The target is bis(5'-nucleosyl)-tetraphosphatase (symmetrical) from Eubacteriales.

Target sequence: MTIDEIKSKLEKTLSKKRFKHSVGVMETAVELALINDVDRDKAAISGLLHDCAREVKGAEAFKACEKYGICIDEISRIQPSLLHGSIGAEIAKEEYGIKDPHILQAIKYHTTGRADMDMLEKIIFIADYIEPGRNFQGVEEARKEAFKNIDRVMLMALDKTISHIIEKKGLIHVDAINARNFILSHAIKCE

Starting nanobody, numbered sequentially along the chain: QVQLVESGGALVQPGGSLRLSCAASGFTDDDYIMRWYRQAPGKEREWVAAIMSLTKIITYEDSVKGRFTISRDDARNTVYLQMNSLKPEDTAVYYCAAIVGERIGGSGSTRSVTHWGQGTQVTVSS

Backbone model:
């Protein structure tokens, strides 16, 4: 499918707000890809489709996991909003014909991150965090840093997400912790 | 054929202002990054400011933040650098650069290529 065909199909399945966000993430991802020498089309497709399962909620999320054979870990069973990355990767594969494992991994892990993310995964995670529609306190600092040191912005985003979960007394997915620890121990040594 | 032409460099007193222009042409796609760089005598070329073509996100190097403003006129394909509160340390040749994606081989892959202007001299001296 072409990017325009993907856009048309996605627009029919997402709310107006979610589709606008997905386009913003796509555009941000393309610009981040330019400075990180990542393929433009992979960044565009991954950004556009990252939230394609966002409207799959509650019991529908568990049904989708059964349909696609997704193993649900203990944390995701309690907090099914964490499943839309995994479900989104399967929808991108089955409904959009996406076969590139790097694109599918970037969609799958955009919610939590993981240890040893490739550059495309980092780009999608960060594009979701900084796209122009975001207006949280500190977003301008994150945007500036994203075009200098993407791993530092990864840490900023993970810290903010983990702190928010702690504040809400929620469960922290181990993939987020592993992502943070990997960056601190391997990527930031020349700060 | 991407082409970049800088203008507006001059001799100015400390505390003064200048506006640099970068006229751009030859882009084949809408997704590119425009940057200003500078190179002081005997120094490496350093990044100063950037503006993104799609998202309009703007970034600055810390030493110019609050003093320099990058902007873009989409109709003219021109990027500006408004430089205020100029200091002797800002003396440099200022370069406009464009980072674009270029296709490699078949229809699928791209790589990033940077195109440079010829530069414009800014001198801040009493």
């Amino acid at each position: 499918m072409t990017i325009d065909e993907i856009k048309s199909k996605l627009e029919k399945t997402l709310s107006k707000k979610r589709f606008k966000h997905s386009v913003g993430v796509m555009e941000t991802a393309v610009e981040l890809a330019l400075i990180n020498d990542v393929d433009r089309d992979k960044a565009a497709i991954s950004g556009l489709l990252h939230d394609c399962a966002r409207e799959v909620k509650g019991a529908e999320a568990f049904k989708a996991c059964e349909k696609y054979g997704i193993c649900i870990d203990e944390i995701s069973r309690i907090q099914p909003s964490l499943l839309h990355g995994s479900i989104g990767a399967e929808i991108a594969k089955e409904e959009y014909g996406i076969k590139d494992p790097h694109i599918l991994q970037a969609i799958k892990y955009h919610t939590t991150g993981r240890a040893d993310m490739d550059m495309l995964e980092k780009i999608i995670f960060i594009a979701d965090y900084i796209e122009p529609g975001r207006n949280f306190q500190g977003v301008e600092e994150a945007r500036k840093e994203a075009f200098k040191n993407i791993d530092r912005v990864m840490l900023m985003a993970l810290d903010k997400t983990i702190s928010h979960i702690i504040e809400k007394k929620g469960l922290i997915h181990v993939d987020a912790i592993n992502a943070r620890n990997f960056i601190l121990s391997h990527a930031i040594k020349c700060e | 054929q991407v082409q970049l032409v800088e203008s507006g460099g001059a001799l100015v007193q400390p505390g003064g202002s200048l506006r640099l222009s970068c006229a751009a042409s030859g882009f084949t796609d809408d997704d590119y990054i425009m940057r200003w760089y500078r190179q002081a005598p005997g120094k490496e070329r350093e990044w100063v400011a950037a503006i993104m073509s799609l998202t309009k996100i703007i970034t600055y190097e810390d030493s110019v933040k609050g003093r320099f403003t990058i902007s873009r006129d989409d109709a003219r394909n021109t990027v500006y650098l408004q430089m205020n509160s100029l200091k002797p340390e800002d003396t440099a040749v200022y370069y406009c650069a464009a980072i674009v994606g270029e296709r490699i081989g078949g229809s699928g892959s791209t790589r990033s290529v940077t195109h440079w202007g010829q530069g414009t001299q800014v001198t801040v001296s009493s």

All structures here are modelled, and the effects on binding are predictions that no experiment has tested.

## Variant 1: T55I

What happens when T55, in the binder's CDR2, becomes isoleucine?

Result: Predicted affinity is far lower. T55 nestles among target residues E27, T28, E31 and P132, hydrogen bonding to E31 through both backbone and side chain. The variant has no reliable docked position, plausibly because isoleucine is larger and lacks the hydroxyl that engages E31.

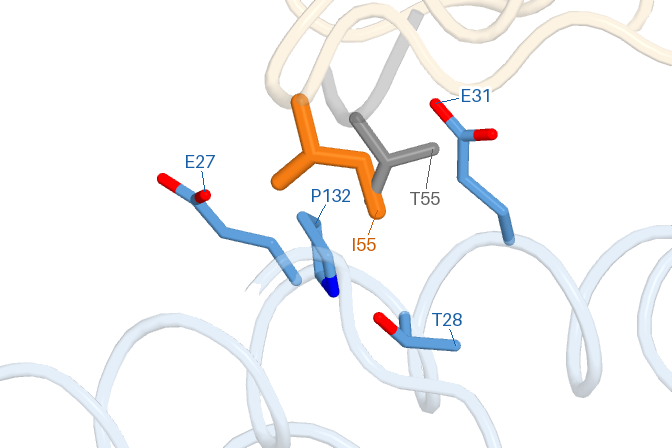
T55I beside target E27, T28, E31 and P132, with the old side chain gray, the new one orange and target residues blue. Here and below, any dashes link polar atoms that lie close in one sampled model; some don't hold up in repeat predictions, and the text doesn't count them.

## Variant 2: D31R

How does a charge reversal in CDR1, D31R, play out?

Result: Computed binding drops sharply. Binder D31 lies against target V30 and forms a salt bridge with target R40. Arginine would bring a bulky positive group next to R40, a likely source of repulsion, though the variant's placement is uncertain.

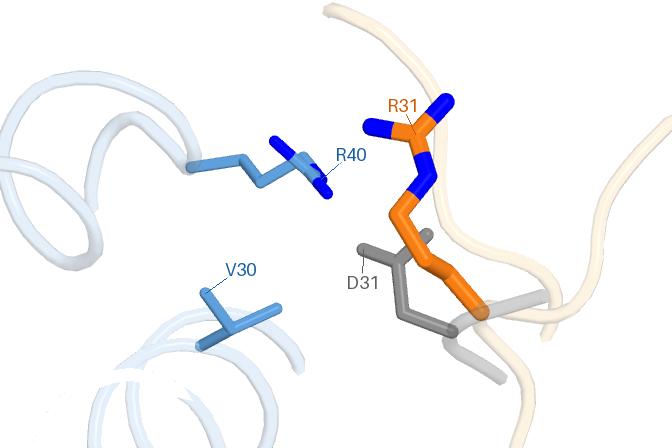
D31R with target V30 and R40.

## Variant 3: T59E

What does an acid in CDR2, T59E, do?

Result: The variant ranks far worse. T59 rests on target K144 and F147. Glutamate might seem a natural partner for the lysine, but no dependable complex emerges. A compact, uncharged side chain may be a better neighbor for the aromatic ring.

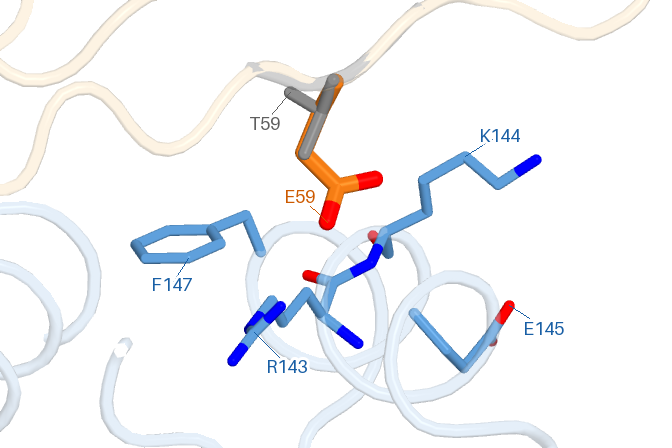
T59E laid onto the earlier pose, with target R143, K144, E145 and F147.

## Variant 4: G108R

What if G108 in CDR3 becomes arginine?

Result: It underperforms badly in silico. G108 only grazes target D39, and the variant cannot be placed with confidence, so contacts explain little. The loop may need the backbone freedom of glycine.

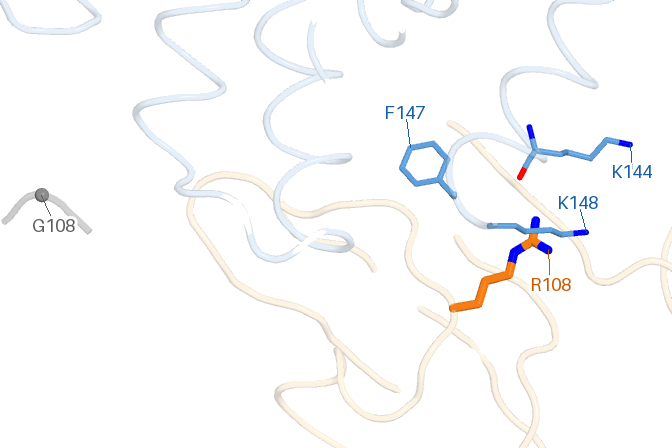
G108R overlaid on the earlier pose, with target K144, F147 and K148.

## Variant 5: T55Y

How does CDR2 respond to an aromatic residue, T55Y?

Result: The nanobody is predicted to bind far worse, with no well-defined binding mode. Tyrosine has a hydroxyl but carries it at the far end of a large ring. It probably cannot fit where threonine sits or reproduce its hydrogen bond to target E31.

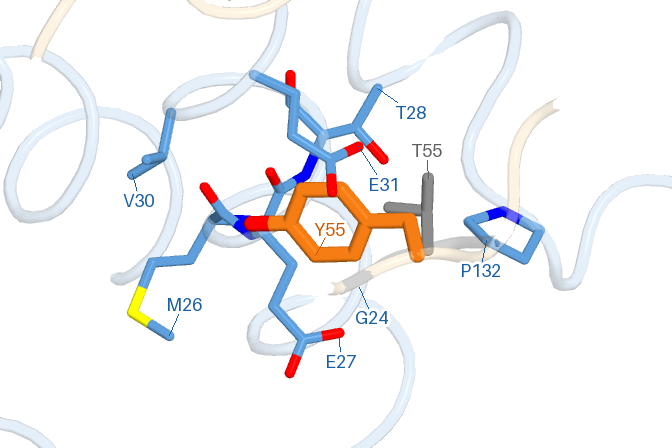
T55Y laid onto the earlier pose, with target residues including E27, T28, E31 and P132.

## Variant 6: S112I

What follows from making a CDR3 serine hydrophobic, S112I?

Result: Computed binding goes down. S112 hydrogen bonds to the backbone of target L34, while its own backbone bonds to target D37. Isoleucine removes the hydroxyl and adds bulk. Either could matter, and the modelled complex is too uncertain to tell which.

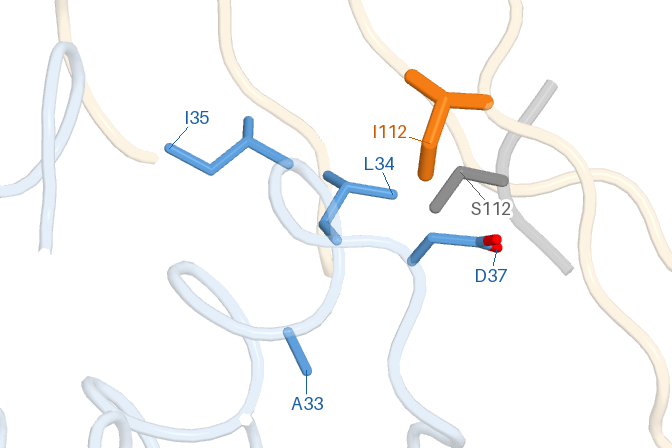
S112I with target A33, L34, I35 and D37.

## Variant 7: T110E

How does glutamate compare with threonine at position 110 in CDR3?

Result: T110E ranks worse. T110 hydrogen bonds to target D39 and to the backbone of target R40. Glutamate still leans on R40 but loses those bonds and brings a negative charge near D39. New contacts, from binder S53 to target E31 and from binder S112 to target L34 and D37, apparently fail to compensate.

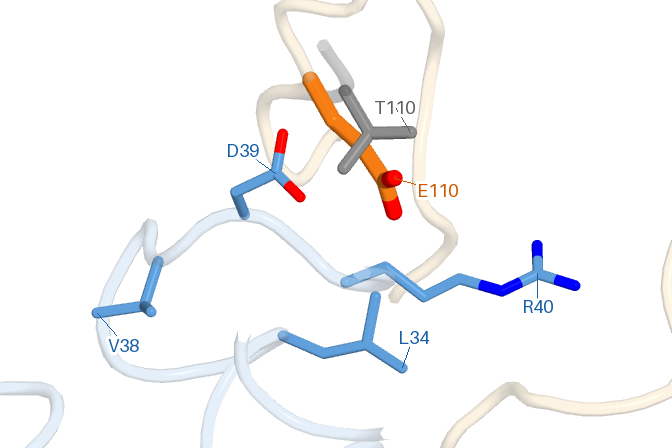
T110E with target L34, V38, D39 and R40.

## Variant 8: S107R

What is the effect of a long, positive side chain in CDR3, S107R?

Result: Predicted affinity is much lower. S107 has no consistent contact with the target, and the variant has no trustworthy pose, so the contacts leave this loss unexplained.

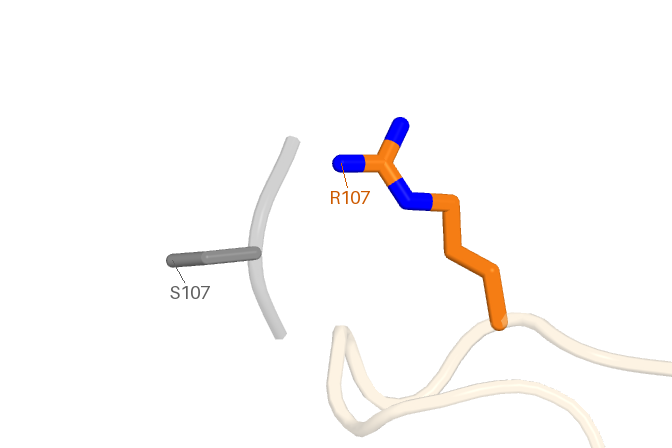
S107R laid onto the earlier pose, with no target residue near enough to draw.

## Variant 9: I99V

What happens when I99 in CDR3 becomes valine?

Result: Computed binding falls steeply. I99 presses against target L34. Valine is one carbon smaller and may not reach that hydrophobic surface as well, although there is no reliable complex to confirm it.

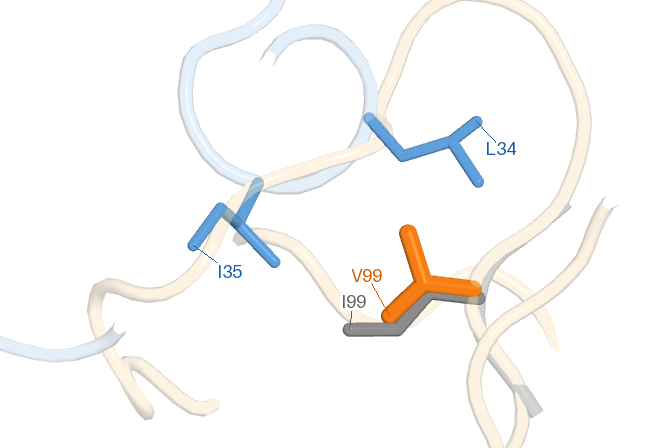
I99V overlaid on the earlier pose, with target L34 and I35.

## Variant 10: I99L

What happens when the same I99 becomes leucine?

Result: The variant is predicted to bind better, and I99L is carried forward in the new running best. L99 keeps the contact with target L34 and also reaches I35, while binder L54 picks up target V30. Leucine branches farther from the backbone than isoleucine, which probably puts its bulk closer to this hydrophobic patch of helix.

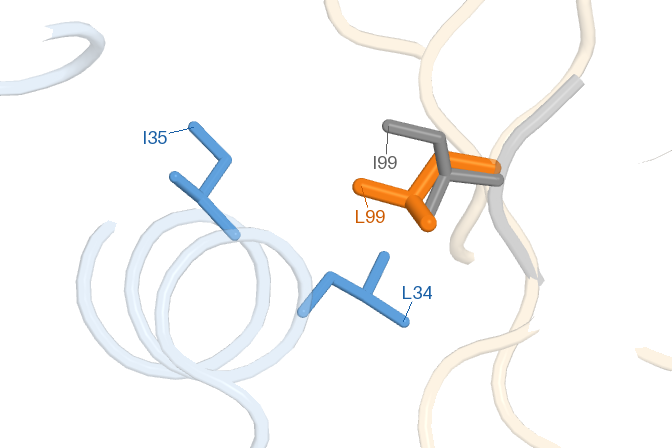
I99L with target L34 and I35.

## Variant 11: T55R

With L99 in place, how does T55R in CDR2 fare?

Result: It ranks far worse than the running best. R55 makes no lasting contact, giving up threonine's hydrogen bonds to target E31 and its fit against E27, T28 and P132. Binder L54 also loses target V30. Arginine complements the acidic surroundings in charge, so size and geometry seem to matter more here.

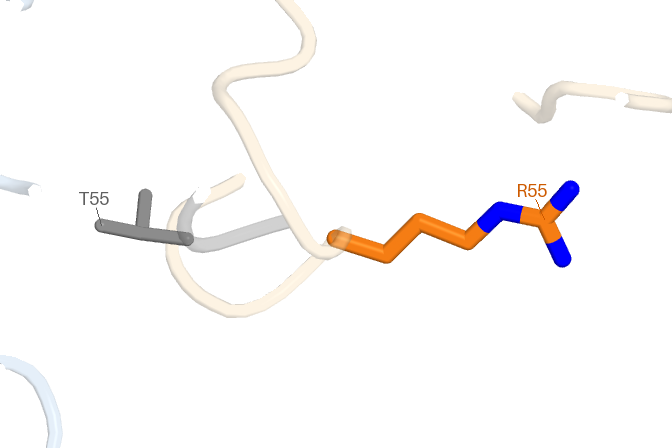
T55R with the old binder laid onto the new pose, and no target residue near enough to draw.

## Variant 12: I33N

What does a polar side chain in CDR1, I33N, do?

Result: Predicted affinity is far lower. Binder I33 sits against target E31, L34 and I35, whereas asparagine merely brushes L34 and I35. An amide is probably a poor cover for these nonpolar residues, and a new contact between binder W47 and target K144 does not appear to make up for it.

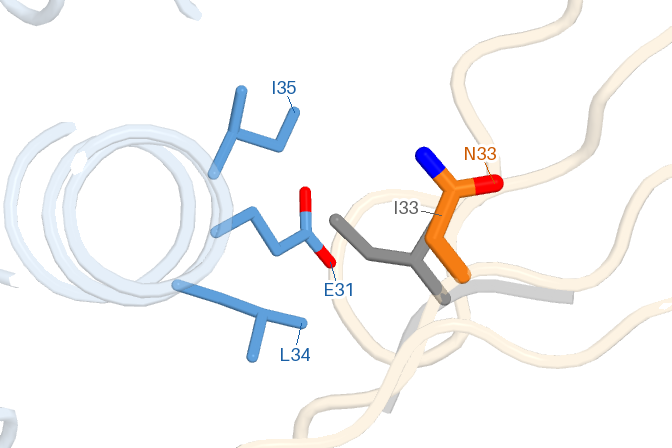
I33N with target E31, L34 and I35.

## Variant 13: I57D

What if I57 in CDR2 becomes aspartate?

Result: The variant underperforms by a wide margin in silico. In the running best, I57 lies against target P132, R143 and F147. Aspartate only skims R143 and F147, forming no salt bridge with the arginine, and binder T55 loses target T28. The site appears to favor nonpolar bulk over an opposite charge.

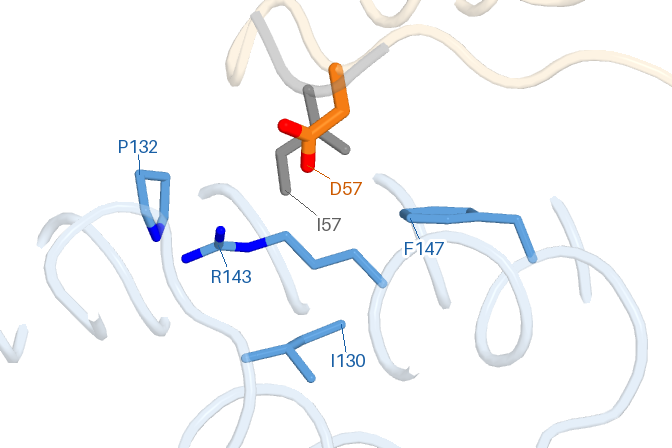
I57D with target I130, P132, R143 and F147.

## Variant 14: L99M

How does methionine compare with leucine at position 99 in CDR3?

Result: Computed binding is about the same with L99M, so L99 stays. Both side chains cover target L34 and I35, suggesting that either has enough hydrophobic reach. Other contacts rearrange: for example, binder D30 gains a salt bridge to target R40, while binder S112 loses its bond to the target L34 backbone.

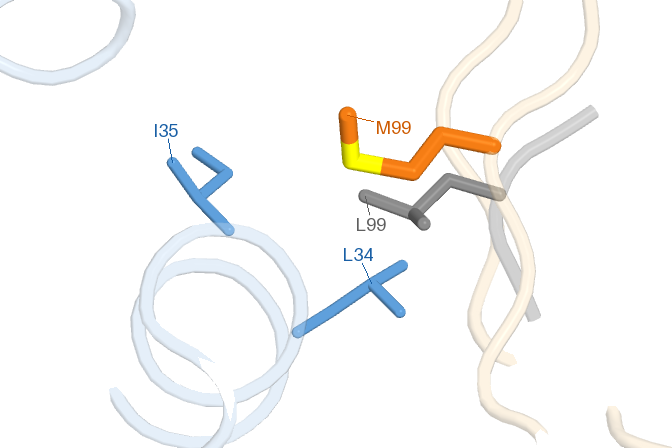
L99M with target L34 and I35.

## Variant 15: R103F

What comes of trading a CDR3 charge for a ring, R103F?

Result: The nanobody is predicted to bind much worse. R103 forms a salt bridge with target D41. Phenylalanine finds no stable partner and the binder shifts on the target, suggesting that the charge pair helps hold it in position.

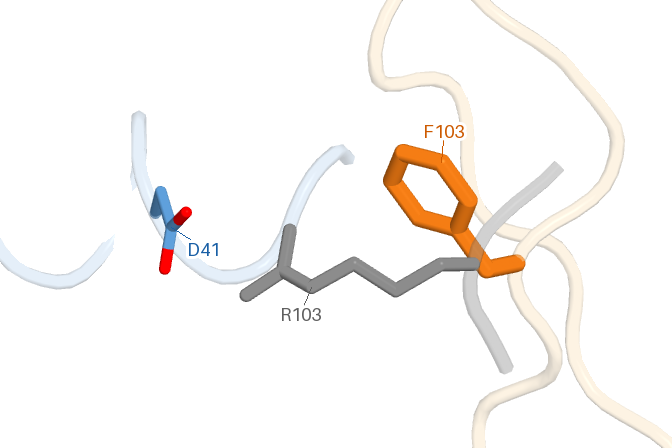
R103F with target D41.

## Variant 16: G101P

What if G101 in CDR3 becomes proline?

Result: Computed binding goes up, and G101P joins I99L in the running best. Glycine hardly reaches target L34, while the proline ring settles against both L34 and R40. That added contact, perhaps with a stiffer loop, seems to outweigh binder R103 approaching the like charge of target R40 and binder L54 losing target V30.

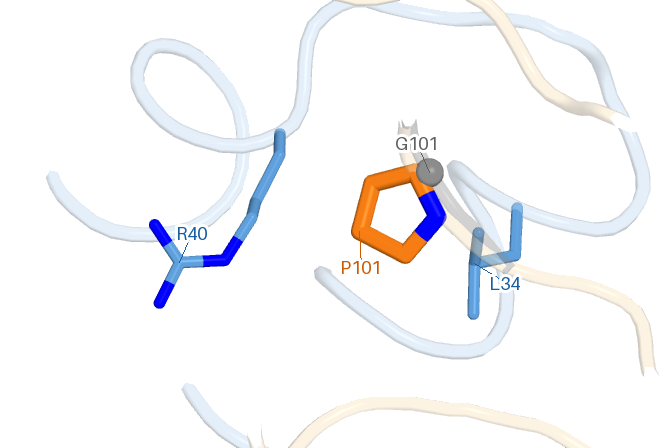
G101P with target L34 and R40.

## Variant 17: D31G

What does removing a CDR1 side chain, D31G, do?

Result: Predicted affinity is higher, and the running best takes on D31G. Glycine gives up the salt bridge to target R40 and only lightly touches V30 and L34. However, binder D29 and D30 now pair with R40, and binder R103 no longer crowds it. Glycine may let the loop present these neighboring acids. This also suggests that D31R suffers more from adding arginine than from losing aspartate.

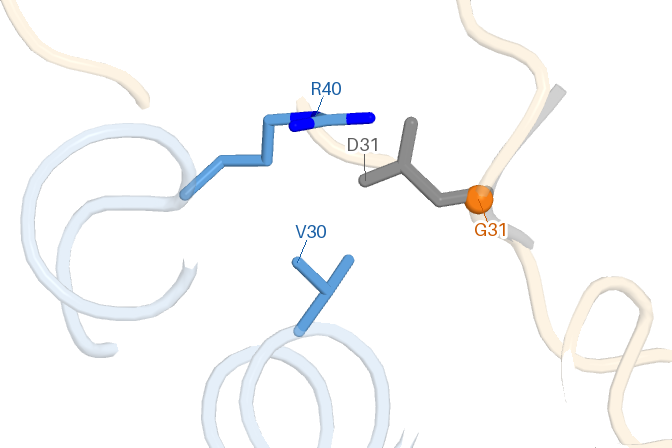
D31G with target V30 and R40.

## Variant 18: I57L

How does a swap between isomers in CDR2, I57L, turn out?

Result: The variant ranks about level with the running best, which keeps I57. Leucine retains target R143 but not F147, and binder W47 loses target K148. Set beside I57D, this suggests that hydrophobic character matters more here than exact shape.

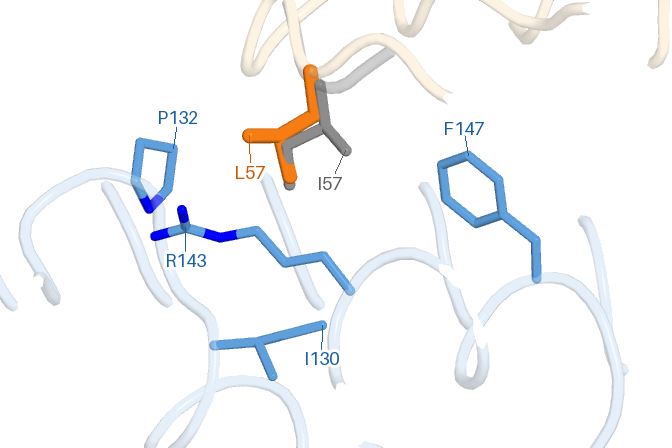
I57L with target I130, P132, R143 and F147.

## The overall best

The best design carries I99L, G101P and D31G. It is predicted to bind far better than the starting nanobody, and its interface is modelled with confidence.

Final sequence: QVQLVESGGALVQPGGSLRLSCAASGFTDDGYIMRWYRQAPGKEREWVAAIMSLTKIITYEDSVKGRFTISRDDARNTVYLQMNSLKPEDTAVYYCAALVPERIGGSGSTRSVTHWGQGTQVTVSS

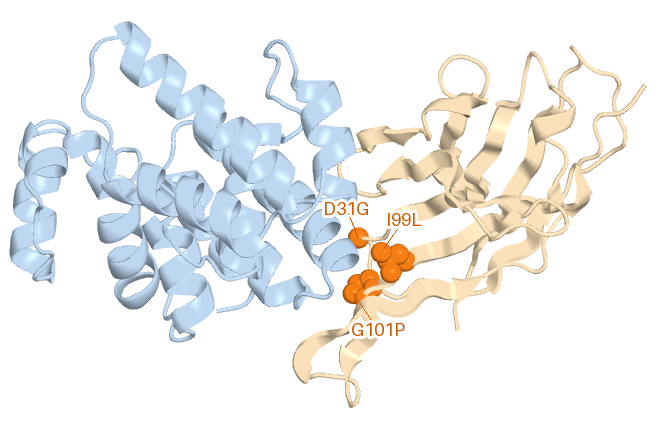
The final complex, with the target pale blue, the binder pale orange and the side chains that differ from the start as orange spheres.

## What this target wants

The predictions favor hydrophobic cover for target L34 and I35: isoleucine at binder position 33, leucine or methionine at 99, and proline at 101 beside L34. Near target R143 and F147, they favor isoleucine or leucine at binder position 57, with threonine kept at 59.

Small hydroxyl side chains are preferred at the hydrogen-bonding sites: binder T55 at target E31, T110 at target D39 and R40, and S112 at the target L34 backbone. The favored charge pairs join binder R103 to target D41, and binder D29 and D30 to target R40, with glycine at binder position 31.

On the binder, the predictions argue against larger residues at 55, valine at 99, polar replacements at 33 or 57, glutamate at 59 or 110, isoleucine at 112, phenylalanine at 103, and arginine at 31, 107 or 108. A nearby opposite charge on the target is not enough reason to replace a side chain that already fits.